# Reviewing a minibinder against a ToxN/AbiQ family toxin

The binder covers a surface of loops, helices and a little strand on a ToxN/AbiQ family toxin from a type III toxin-antitoxin system. Hydrophobic side chains here mix with asparagines and lysines, and the 70-residue binder meets them with two helices. Every structure and every effect on binding described below comes from a computational prediction of the interface, and none is measured.

Target sequence: MSKFRFYHINEHYVSYLHSVDNKVQFNKGQRRPYLGVVLSINTLDYFVPLESPKANHANIKSGGPVLKLDGGKLGIMGFNNMIPVIPSCLIPFDIQQEVDEKYKNLLLNQLDFCNKNREIILHRAETTYQKVKSGKVPLYKKVCCNFEKLERKCQKYDPDYFKKKKIKASIPNPNDSKDSC

Starting binder: LPGGISREEFKRRSDVWAEEMSKELAEALKEEVEASGEKFTAEDYDEFANTLLFRLSQQGDQFLEEVARQ

Modelled complex:
Amino acid sequence: MSKFRFYHINEHYVSYLHSVDNKVQFNKGQRRPYLGVVLSINTLDYFVPLESPKANHANIKSGGPVLKLDGGKLGIMGFNNMIPVIPSCLIPFDIQQEVDEKYKNLLLNQLDFCNKNREIILHRAETTYQKVKSGKVPLYKKVCCNFEKLERKCQKYDPDYFKKKKIKASIPNPNDSKDSC
Amino acid sequence: LPGGISREEFKRRSDVWAEEMSKELAEALKEEVEASGEKFTAEDYDEFANTLLFRLSQQGDQFLEEVARQ
């Protein structure tokens, strides 16, 4: 049985997917960790973003697309935000190279938790995907990425997407891009 | 303040955000009840509320991040 690993995902790729579907989380300048592979479907592999523990998680419970890690002591994962990632956009994440010891220990504990709870995680990824695909669960359509749309659009990813878009001057920012500030 | 915006502008953006989220919540609940019919249990409501609470947390983080980029 292969173990889960953490990854970073290319910043431009995640930004491209976010432009397609705003339920794709911001990538924190490529710093957001992702767990994978949690689902393989339609020849694509899925990766789930993690969040560190936050005070606003206190009233959130595990259920549906939401999994608290160790009761929330290790943060939270939202399968509603899992994304398909083409292989060229996966970046190896070497936890041992983290300079912040508290953050490194959090990541190690998160990964250990995920590998000890592999069956639960795989089941939530599958269930979340199928509920969105069915179109019969309105809540899931509202909170989850449109997985099949992302699958179609990720194959069209162009590493120069944001350069071309900015070059067209179709992004209005009248005083920002060339001038001051 | 994040992004150097005024308190008045932050309040204005926060009010817009709150109104949009309130509309989404109302619509989501109506649709879920209609889709579930007689099968909408107290446990279904709890899952619904919990999942929306998590999504609202994420949208709040996104809102703050977008304001900071100003």

Each step makes one change to the current lead, which is initially the starting binder.

## 1. S57F

With S57F in the binder's second helix, predicted binding is essentially unchanged. Serine hydrogen-bonds to target N56, whereas phenylalanine rests against target N56 and I60. The added packing may simply offset the lost bond. The starting binder remains the current lead.

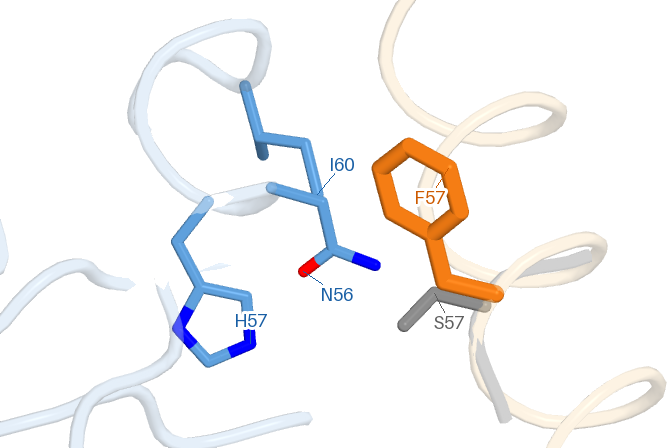
S57F beside target N56, H57 and I60, with the old side chain gray, the new one orange and target residues blue. These views use one predicted model apiece and draw its polar contacts as dashes; some don't hold up in repeat predictions, and the text doesn't count them.

## 2. F54S

F54S, also in the second helix, reduces predicted binding. The phenylalanine lies among target I60, V66, I76, G78 and N80, while serine cannot be placed reliably. A small polar group probably leaves this largely hydrophobic pocket unfilled, and F54 stays.

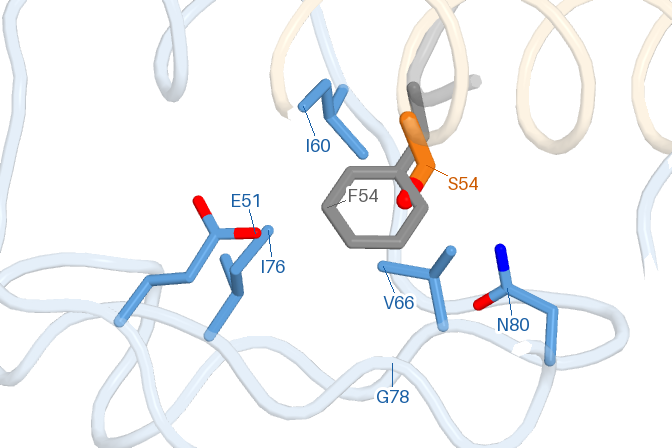
F54S with target E51, I60, V66, I76, G78 and N80.

## 3. F48Y

Predicted binding improves with F48Y in the second helix. Phenylalanine contacts target L139, and tyrosine also reaches K142 and V143. The binder shifts, gaining a hydrogen bond from its E19 to target N59 but losing the salt bridge from its E31 to target K142. The benefit could come from the wider contact or the new placement. F48Y is carried forward.

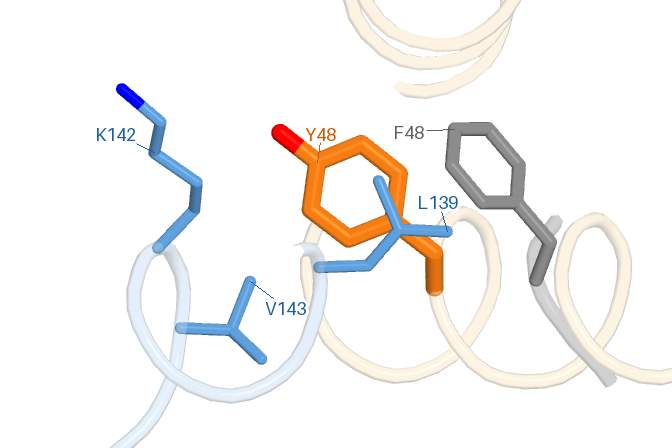
F48Y with target L139, K142 and V143.

## 4. S57F

Made alongside Y48, S57F improves predicted binding and joins the current lead. Serine now only grazes target N56 and I60, while phenylalanine settles against both and against N59. Unlike in step 1, there is no hydrogen bond to give up, which may explain why the same change fares differently.

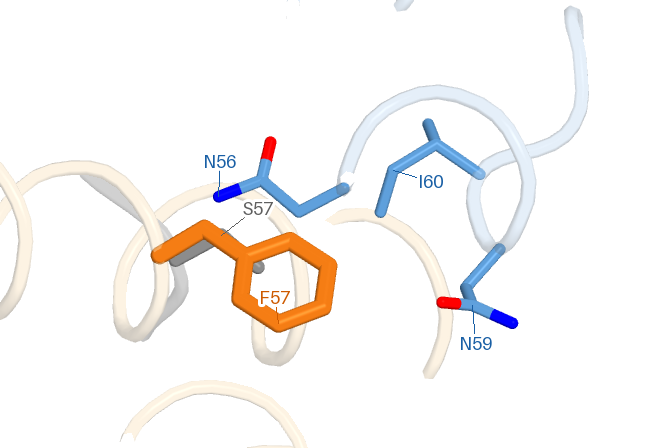
S57F with target N56, N59 and I60.

## 5. R55Y

R55Y in the second helix reduces predicted binding and is dropped. Both side chains contact target K23 and V143, but the binder moves, and its D15 loses a hydrogen bond to target N56 as other contacts form. The rigid ring may be hard to fit without disturbing the wider interface.

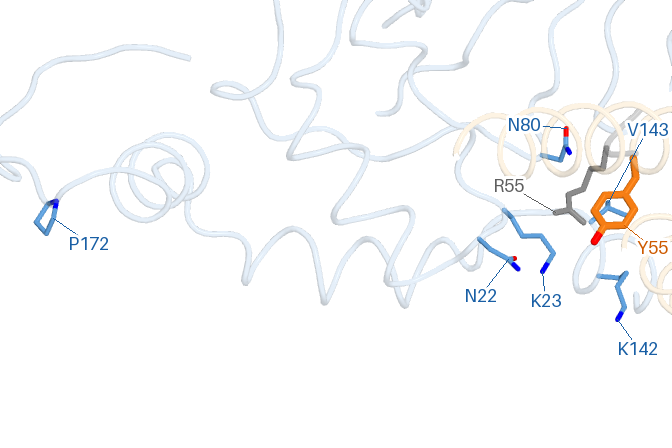
R55Y with nearby target residues, including K23, K142 and V143.

## 6. Y45F

Predicted binding stays about the same after Y45F, so the second helix keeps its tyrosine. Either ring lies against target L139, suggesting that the hydroxyl adds little here.

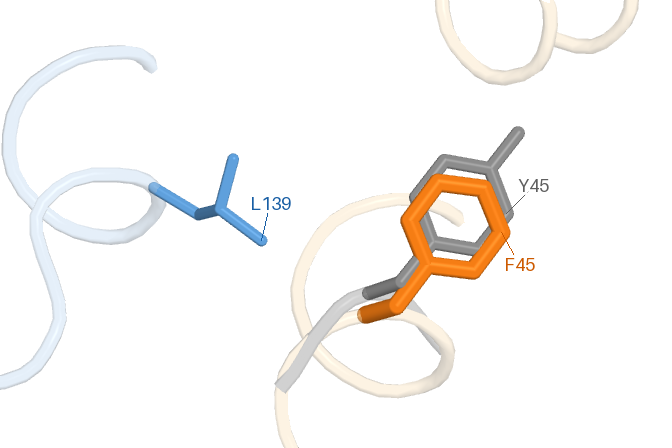
Y45F beside target L139.

## 7. E65M

E65M, late in the second helix, sharply reduces predicted binding. Glutamate forms a salt bridge with target K28, which the neutral methionine only brushes. Losing the charge pair is the likely cost, although binder D15 and L29 also lose contacts with target N56 and K142, respectively. E65 is retained.

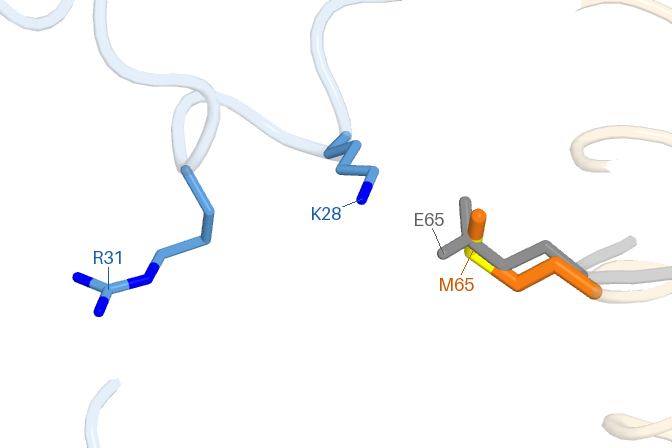
E65M with target K28 and R31.

## 8. E19L

In the first helix, E19L leaves predicted binding about level and is not adopted. Glutamate makes only marginal contact with target N59 in the current lead, while leucine packs against it. Losses elsewhere, including the salt bridge from binder E47 to target K131, may cancel any gain.

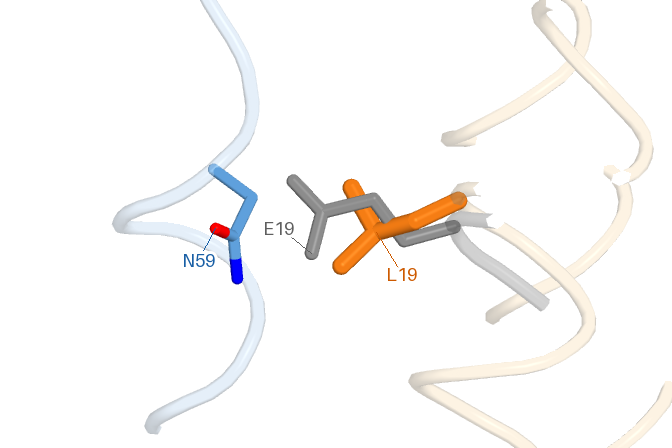
E19L beside target N59.

## 9. Q58T

Predicted binding is reduced by Q58T. From the second helix, glutamine touches target Q25 and hydrogen-bonds to E51 and N81, while threonine merely rests against target E51. It seems too short to make those bonds. Binder Q59 takes over the bond to target N81, but binder D61 loses its salt bridge with target K54. Q58 stays.

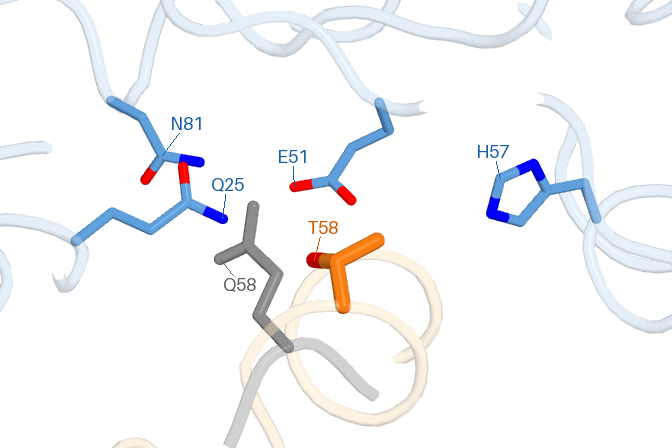
Q58T with target Q25, E51, H57 and N81.

## 10. Q62R

Q62R, a turn further along, reduces predicted binding and is set aside. Both residues lie against target F26, so that contact does not explain the result. Binder D61 loses its salt bridge with target K54, perhaps because the adjacent positive charge competes for the aspartate.

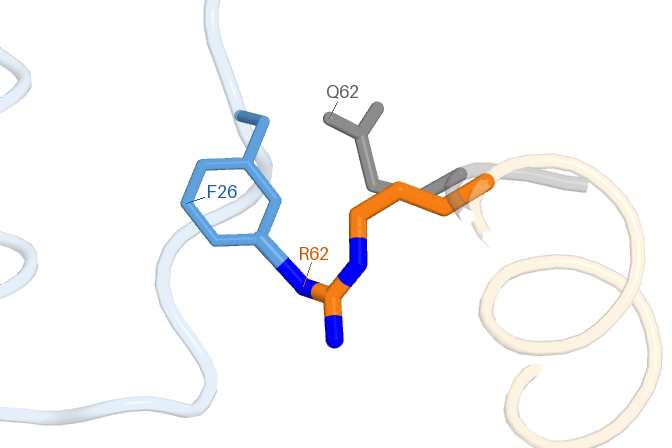
Q62R beside target F26.

## 11. R55V

R55V improves predicted binding and becomes part of the current lead. Valine keeps arginine's contact with target V143 and gives up K23. The binder shifts, bringing its E32 onto target P138 and its E47 and T51 onto target L139, though the salt bridge to target K131 is lost. Taken with step 5, this suggests that a compact nonpolar side chain seats the helix better than a long charged one or a bulky ring.

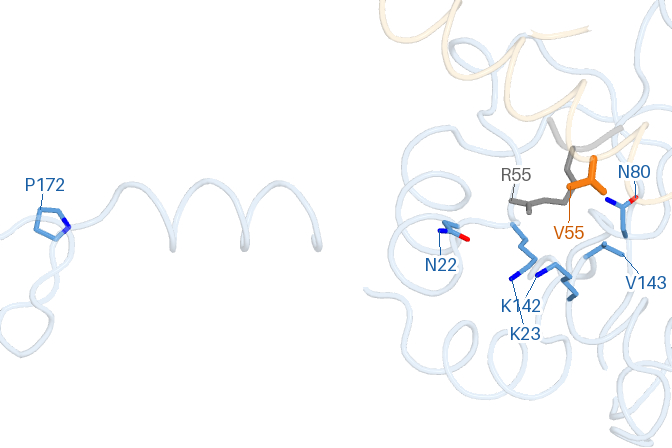
R55V with nearby target residues, including K23, K142 and V143.

## 12. T51F

Predicted binding is greatly reduced with T51F in the second helix. Threonine sits against target P65 and L139. Phenylalanine keeps P65 but trades L139 for target N80, Y140, V143 and C144. The binder moves, and its first-helix residues E19, L29 and V33 lose contacts. Although the ring touches more of the target, it appears too large for the existing fit. T51 stays.

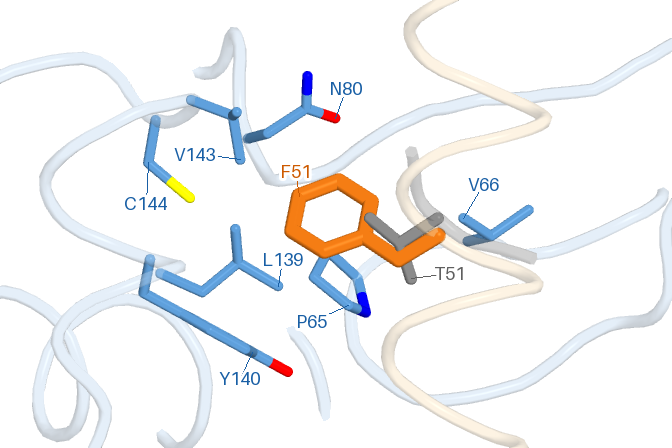
T51F with target P65, V66, N80, L139, Y140, V143 and C144.

## 13. L29F

L29F in the first helix brings a large reduction in predicted binding and is discarded. Either residue contacts target P138 and K142, but with phenylalanine, binder E32 and V33 come away from P138, and binder L52 from K142. The larger side chain plausibly holds its neighbors off the target.

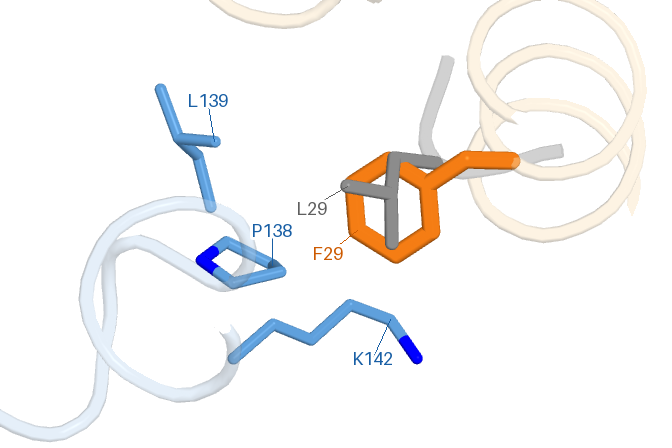
L29F with target P138, L139 and K142.

## 14. E19N

After E19N, predicted binding is effectively unchanged, and glutamate is kept. It now hydrogen-bonds to target N59, whereas the shorter asparagine finds no consistent partner. Together with step 8, this suggests that little depends on this contact.

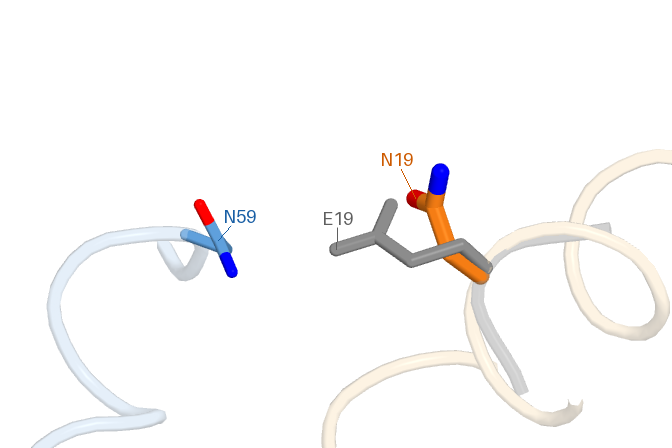
E19N beside target N59.

## 15. D15E

D15E in the first helix makes no appreciable difference to predicted binding and is not carried forward. Aspartate scarcely reaches target N56, while the longer glutamate rests against it and forms a hydrogen bond. That bond may gain little over bonding to water.

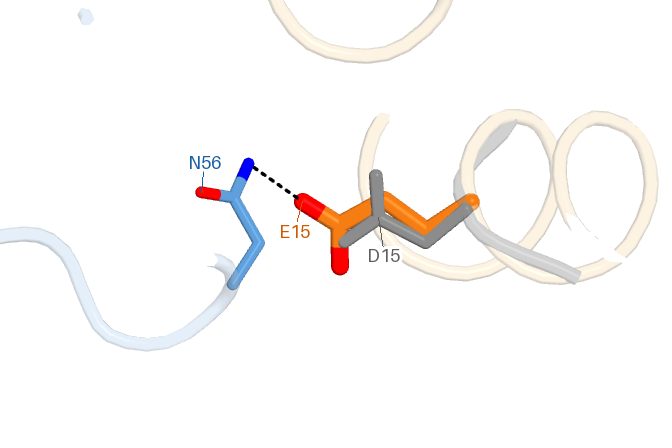
D15E beside target N56.

## The resulting design

The best design in the series is the one from step 11, carrying F48Y, R55V and S57F. Its predicted binding is greatly improved over the starting binder, and its interface is modelled with confidence.

Final binder: LPGGISREEFKRRSDVWAEEMSKELAEALKEEVEASGEKFTAEDYDEYANTLLFVLFQQGDQFLEEVARQ

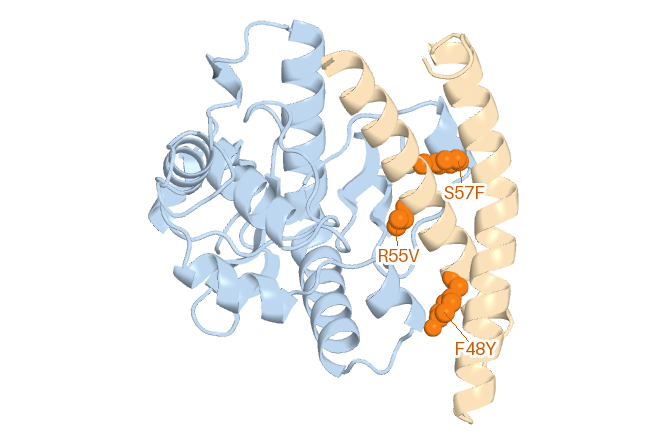
The final complex, with the target pale blue, the binder pale orange and the side chains that differ from the start as orange spheres.

## What this target wants from a binder

The predictions favor a hydrophobic center on the binder's second helix. Binder F54 occupies the pocket around target I60, V66 and I76, and binder Y48 covers target L139. With that tyrosine present, phenylalanine at binder position 57 is favored against target N56 and I60. Modest side chains suit the target stretch from P138 to V143, which binder L29, T51 and V55 meet.

Further along the second helix, the predictions favor specific polar partners. Binder Q58 bonds to target E51, N80 and N81, and binder D61 pairs with target K54, though D61 itself is never varied. Glutamate at binder position 65 is also worth keeping, even though its salt bridge with target K28 is not among the final design's contacts.

The changes to avoid are aromatic rings at binder positions 29, 51 and 55, serine at 54, threonine at 58, arginine at 62 and methionine at 65. Binder positions 15, 19 and 45 tolerate the substitutions tried, with no predicted gain.